# Nanobody mutants against a Nocardia DUF3263 protein

The target was a DUF3263 domain-containing protein from Nocardia.

Target sequence: MDREDLTIIEFALLWQPYGGPPAEEILVNFGMTELRFRSRVVDILAARGTPTDRPLRRHARATLRSYFEIGRSAALARAAATRRP

Starting nanobody, numbered sequentially along the chain: QVQLQESGGGLVQPGGSLRLSCAASGFKPSDYRMSWVRQAPGEGREWVSSILGDGSKTWYADSVKGRFTIARDNVKNTLYLLMDSLKSDDTAVYYCAKGGGKTLEPGSVYWGQGTQVTVSS

Predicted starting complex, target first:
Amino acid sequence: MDREDLTIIEFALLWQPYGGPPAEEILVNFGMTELRFRSRVVDILAARGTPTDRPLRRHARATLRSYFEIGRSAALARAAATRRP
Amino acid sequence: QVQLQESGGGLVQPGGSLRLSCAASGFKPSDYRMSWVRQAPGEGREWVSSILGDGSKTWYADSVKGRFTIARDNVKNTLYLLMDSLKSDDTAVYYCAKGGGKTLEPGSVYWGQGTQVTVSS
Repeated sequence: MDREDLTIIEFALLWQPYGGPPAEEILVNFGMTELRFRSRVVDILAARGTPTDRPLRRHARATLRSYFEIGRSAALARAAATRRP
Repeated sequence: QVQLQESGGGLVQPGGSLRLSCAASGFKPSDYRMSWVRQAPGEGREWVSSILGDGSKTWYADSVKGRFTIARDNVKNTLYLLMDSLKSDDTAVYYCAKGGGKTLEPGSVYWGQGTQVTVSS
């Protein structure tokens, strides 16, 4: 995990008890939309880690599970809505 | 209460320079990263630059890297944006913003009122 990725994950973890970082905090601190930030968090945590950062990745995946679940649920709902039985 | 007030905007020719200032009060500036964000007419807000509370790290959007410098003076509680080699695409209202980053309590982002920068030939 490089330094920018680490900063993104630490920011998401900091704001998790408050329901995630607000869109304006994300814009001011990272120059991203909320959606792009969430997608970036998912991508960072989906990648294979090094032995050094693996414990942080495991902790972050558990703590930020809603990011994975919201994205997955939204994709499944879209797929269900666009598919015929 | 948090207050941010920008100044130093104006009309300049392409290739010119400006120094923007943001006077901050109502919080300890060294505890929070701060940013410049701009908005051109008819466009969304574009992040320009950020700096950590202690000044130890800075970031820039690719569109301004090498031309703009963010700085802070924590004794005067003032944030700066030094703009060189200005282009017409830099025309926008420039806002100073307080970020969070290290606080555990959610704070709303605070914005100044903005200062107009116009680059016109």

All structures and binding effects described here were computed, not measured.

## 1. K57R

The binder's K57, in CDR2, had no steady contact with the target. The K57R mutant was predicted to be a far better binder than the starting nanobody and became the parent sequence. R57 only grazed target D2 and E4, but binder R33 gained a salt bridge with E4, and binder W111 settled against target E24. Arginine plausibly suited this acidic patch, though the benefit may have been largely indirect.

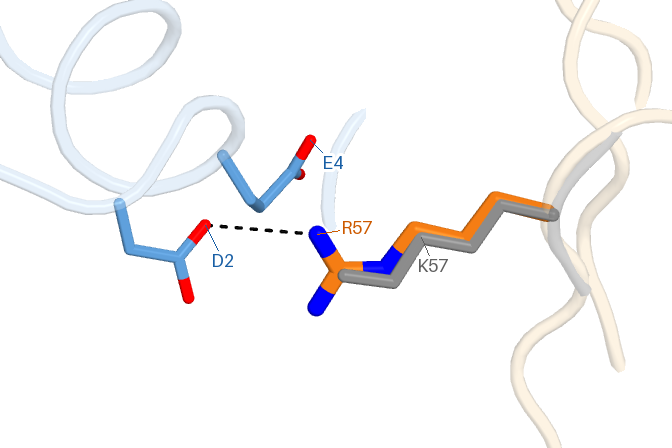
K57R near target D2 and E4, with the old side chain overlaid in gray, the new one orange and target residues blue. Only one of the repeated predictions is pictured each time, with dashes for its possible hydrogen bonds; the text goes by what most predictions agree on, which may be fewer bonds.

## 2. S35I

S35, in CDR1, hydrogen-bonded to the backbone of target V28. In the model, S35I appeared highly detrimental to binding. The mutant could not be placed reliably on the target. Isoleucine lacked the bonding hydroxyl and probably needed too much room.

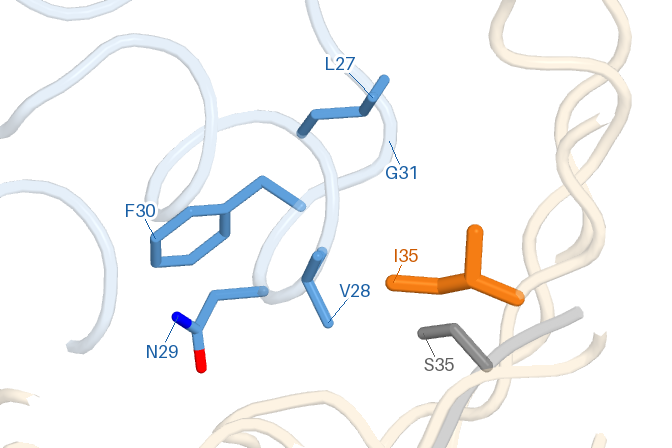
S35I beside target residues L27 to G31.

## 3. R57N

The binder's R57 lightly touched target D2 and E4. The R57N mutant's predicted affinity sank far below that of the parent sequence. N57 made no lasting contact, and binder R33 and W59 both lost hold of E4. A short, neutral side chain seemed a poor substitute for arginine's guanidinium group near these acids.

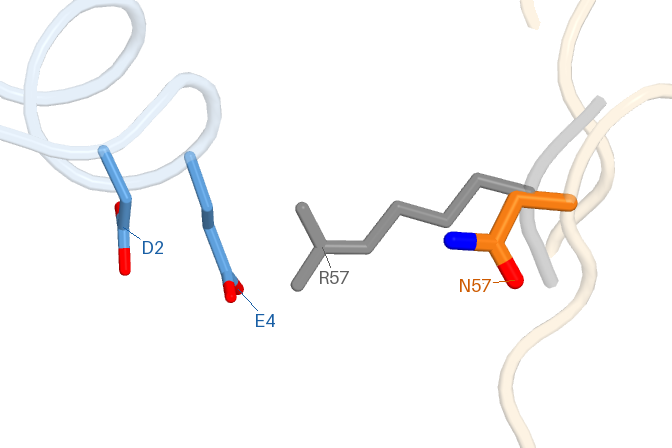
R57N with target D2 and E4.

## 4. A97M

A97, in CDR3, rested against target V28. The A97M mutant was computed to be a much worse binder than the parent sequence. No trustworthy complex emerged, suggesting that methionine was too long for the space beside V28.

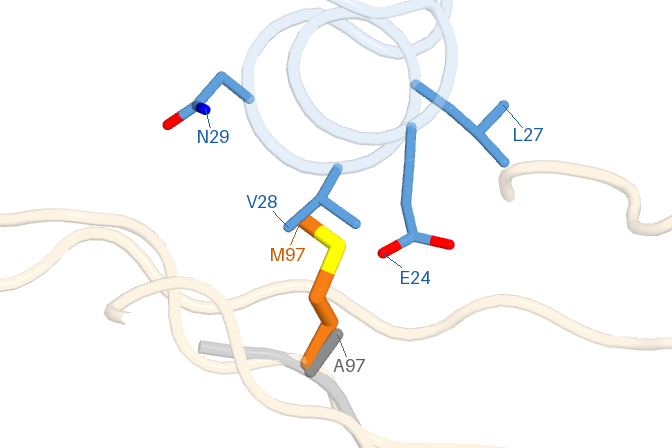
A97M laid onto the earlier pose, with target E24, L27, V28 and N29.

## 5. S108T

S108, in CDR3, just brushed target E25. S108T appeared very harmful to predicted binding. T108 still brushed E25, but the nanobody shifted: its R33 lost contact with target E4 and N29, and its W59 left E4. The added methyl branch may have disturbed the loop's fit.

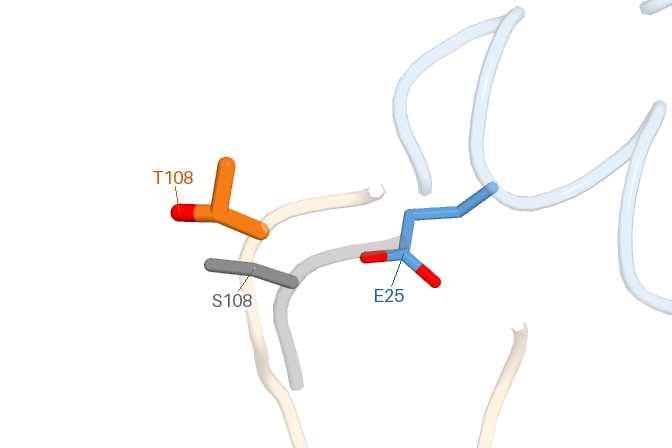
S108T next to target E25.

## 6. P29F

The binder's P29, in CDR1, made no consistent contact with the target. The P29F mutant's predicted affinity rose above that of the parent sequence, and the change was kept. F29 made no steady contact either, so the contacts did not explain the gain.

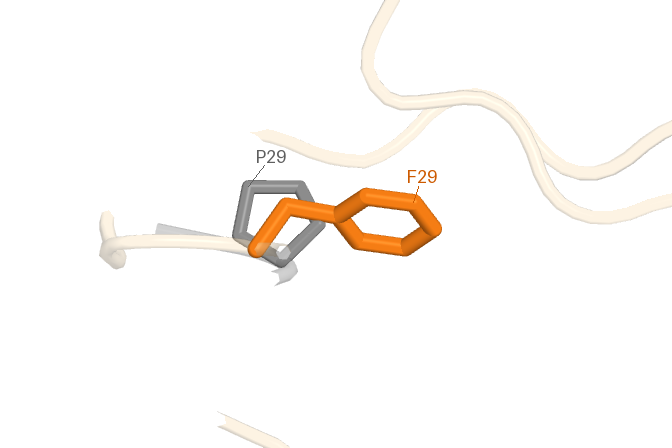
P29F, with no target residue near enough to draw.

## 7. V109A

V109, in CDR3, lay against target E24, E25 and V28. The V109A mutant was modelled as a worse binder than the parent sequence. A109 still touched E25 and V28, and its backbone bonded to E25, but it no longer reached E24. Binder G107 lost its own backbone bond to E25, while binder L104 gained contact with target E10. Valine probably filled the space better.

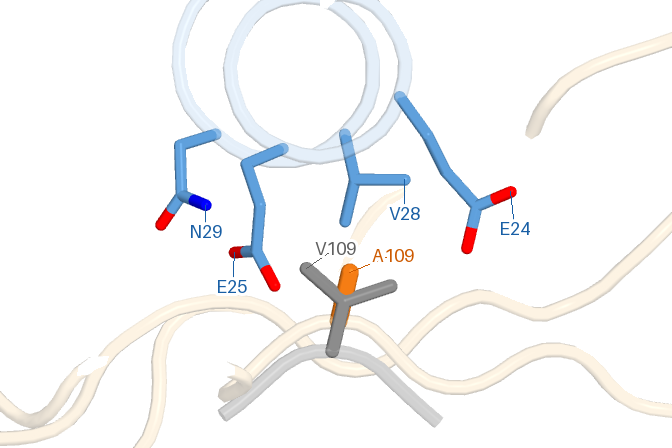
V109A among target E24, E25, V28 and N29.

## 8. R33N

R33, in CDR1, formed a salt bridge with target E4, leaned on target N29 and hydrogen-bonded to the N29 backbone. R33N appeared severely detrimental to computed binding. N33 scarcely reached N29, and the pose moved. Binder W47 slid from target L27 to N29 and F30, while binder G100 and L104 let go of target N29 and F11, respectively. A new salt bridge from binder R57 to target E10 apparently could not replace R33's reach and charge.

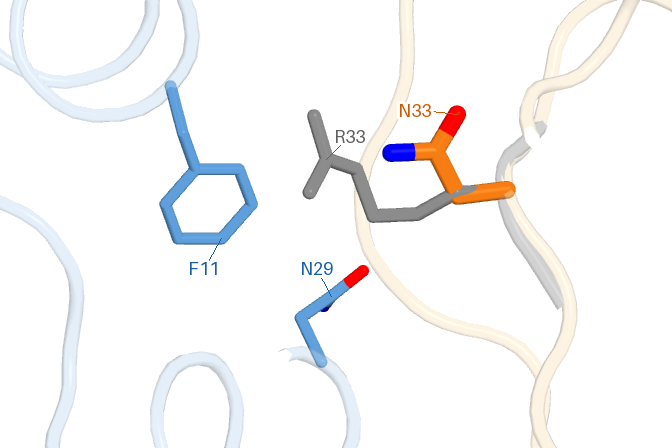
R33N with target F11 and N29, the old binder laid onto the new pose.

## 9. P106N

P106, in CDR3, nestled against target L14, W15 and Y18. The P106N mutant's expected affinity fell far below that of the parent sequence. Its position on the target was uncertain. Polar asparagine likely matched this hydrophobic, aromatic patch poorly, and it lacked proline's rigidity.

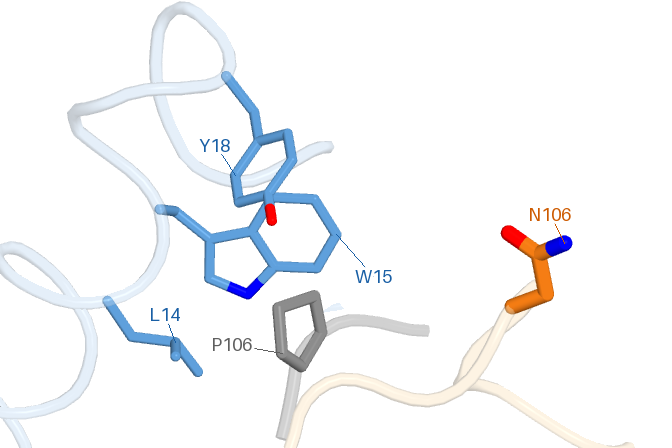
P106N laid onto the earlier pose, with target L14, W15 and Y18.

## 10. G99F

G99, in CDR3, made marginal contact with target V28 and N29. The G99F mutant was predicted to bind far worse than the parent sequence. It yielded no dependable bound structure, probably because a phenyl ring could not fit where glycine had sat.

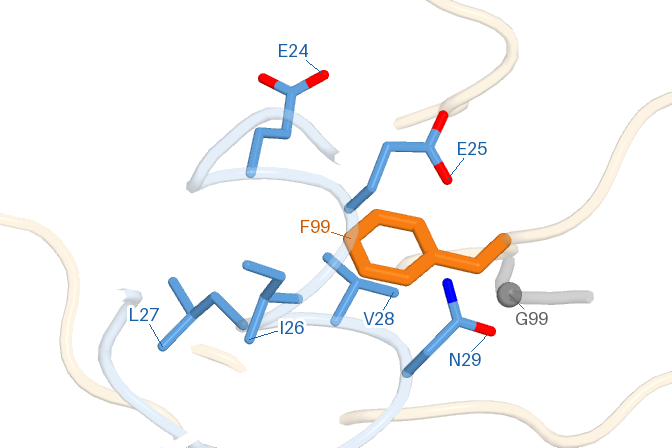
G99F laid onto the earlier pose, with target residues E24 to N29.

## 11. S108E

In the current parent sequence, the backbone of S108 hydrogen-bonded to target E25. S108E appeared detrimental to modelled binding. E108 lost that bond and only skimmed E25. As with threonine, extra bulk may have hindered the loop's approach, here perhaps along with charge repulsion.

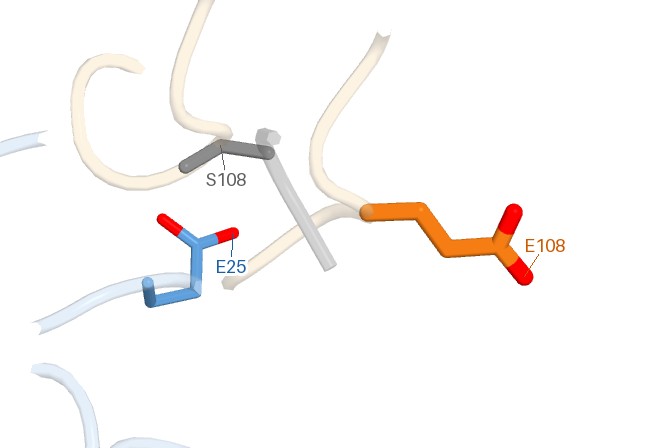
S108E with target E25, the old binder laid onto the new pose.

## 12. W59K

W59, in CDR2, pressed against target E4. The W59K mutant's computed affinity dropped below that of the parent sequence. K59 formed a salt bridge with E4, but binder R33 lost its own. The change seemingly traded one ion pair for another while giving up tryptophan's broad surface.

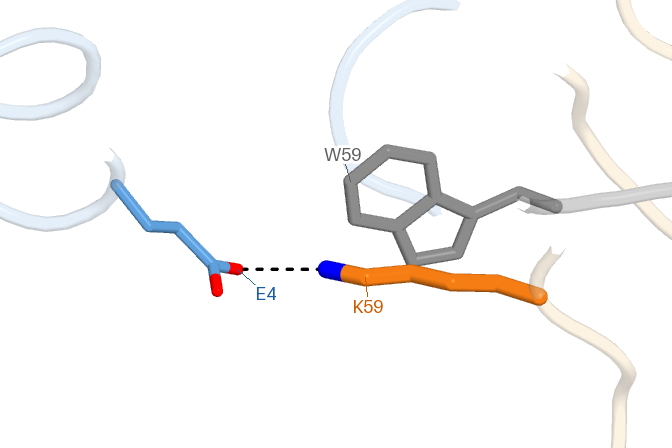
W59K beside target E4.

## 13. S35M

The binder's S35 offered its hydroxyl to the backbone of target V28. The S35M mutant was predicted to be a much poorer binder than the parent sequence. No convincing placement was found. Flexible methionine fared like branched isoleucine, suggesting a need for small size, the hydrogen bond or both.

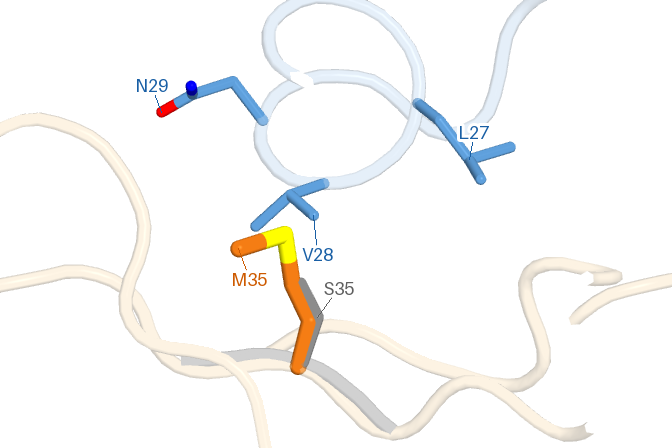
S35M laid onto the earlier pose, with target L27, V28 and N29.

## 14. G100I

G100, in CDR3, hydrogen-bonded through its backbone to target N29. G100I appeared beneficial to predicted binding and joined the parent sequence. I100 kept the bond and added packing against target F11 and N29. Binder L104 exchanged target F11 for E10, and binder S35 gained packing with target V28. A side chain here probably covered surface that glycine could not.

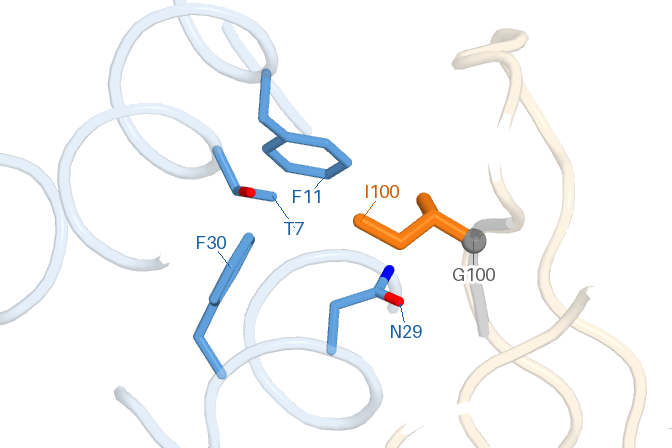
G100I with target T7, F11, N29 and F30.

## 15. A97V

The binder's A97 sat against target V28. The A97V mutant's predicted affinity stayed about level with that of the parent sequence, and alanine was retained. V97 also touched V28, although binder S35 lost its packing there and binder S108 lost its backbone bond to target E25. The site seemed to have room for valine, though not for methionine.

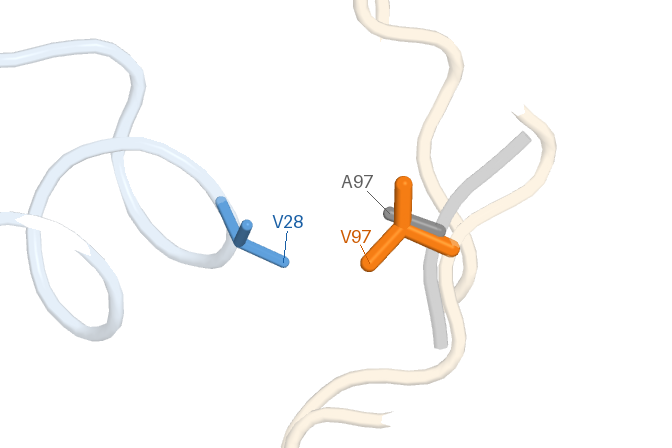
A97V beside target V28.

## 16. S108G

The binder's S108 bonded to target E25 through its backbone. The S108G mutant was modelled as about as good a binder as the parent sequence, which remained unchanged. G108 preserved the bond. Together with the threonine and glutamate mutants, this suggested that smallness mattered here and the hydroxyl was dispensable.

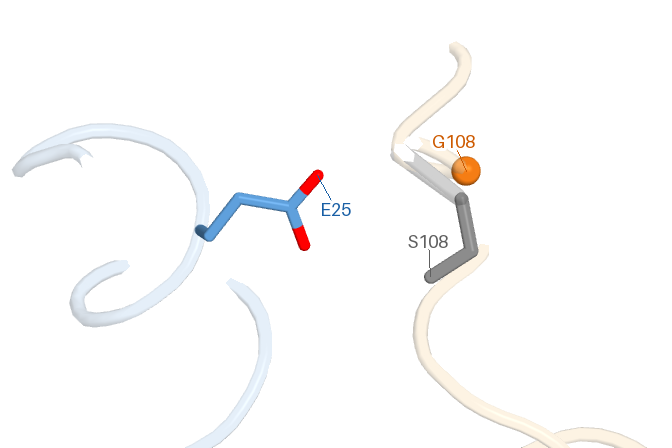
S108G next to target E25.

## 17. I100E

The binder's I100 contacted target F11 and N29, with a backbone bond to the latter. I100E appeared inconsequential for predicted binding and was not carried forward. E100 kept these contacts, and binder L104 regained F11, though the new charge lay near target E25. Glutamate's methylene groups may have supplied enough packing to offset any repulsion.

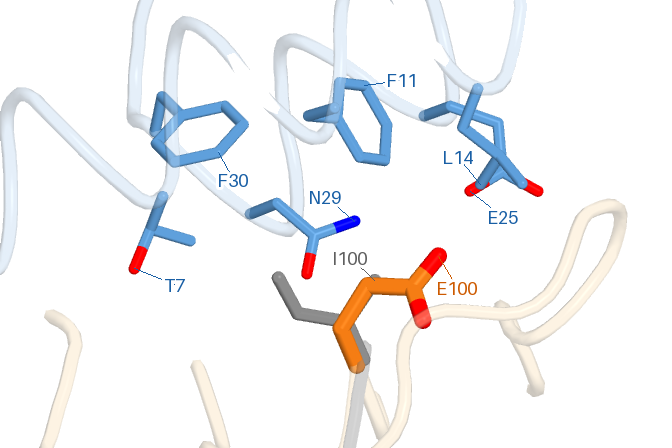
I100E among target residues including F11, E25 and N29.

## The resulting nanobody

The best design combined K57R, P29F and G100I, and was predicted to bind far better than the starting nanobody.

Final sequence: QVQLQESGGGLVQPGGSLRLSCAASGFKFSDYRMSWVRQAPGEGREWVSSILGDGSRTWYADSVKGRFTIARDNVKNTLYLLMDSLKSDDTAVYYCAKGIGKTLEPGSVYWGQGTQVTVSS

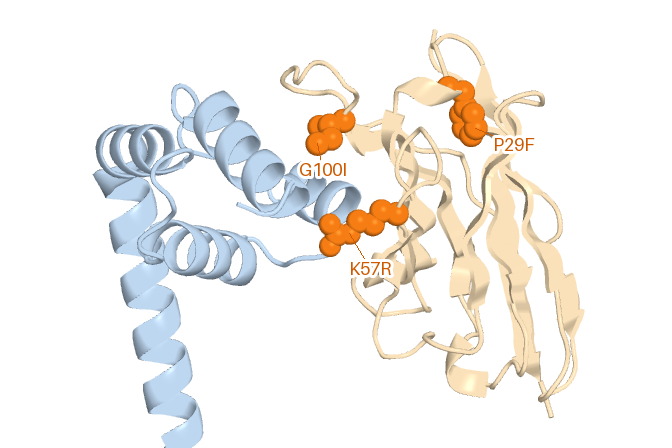
The whole final complex, with the target pale blue, the binder pale orange and the side chains changed by P29F, K57R and G100I as orange spheres.

## What the predictions favored

Around the target's helical stretch from E24 to N29, the predictions favored compact binder residues: serine at 35, alanine or valine at 97, glycine at 99, and serine or glycine at 108. Binder V109, W111 and W47 supplied the surrounding packing, binder R45 paired with target E24, and the backbones of binder G107 and S108 bonded to target E25.

At the target's acidic N-terminus, they favored arginines at binder 33 and 57, which in the final complex formed salt bridges with target E4 and D2, respectively, alongside tryptophan at 59. The target's hydrophobic surface suited binder P106 against L14, W15 and Y18, and a side chain at binder 100 able to reach F11, whether isoleucine or glutamate. Phenylalanine was preferred to proline at binder 29, for reasons the contacts did not reveal.

The binder changes to avoid, by these predictions, were added bulk at 35, 99 or 108, a long side chain at 97, shorter ones at 33, 57 or 109, and polar replacements for the rings of W59 and P106.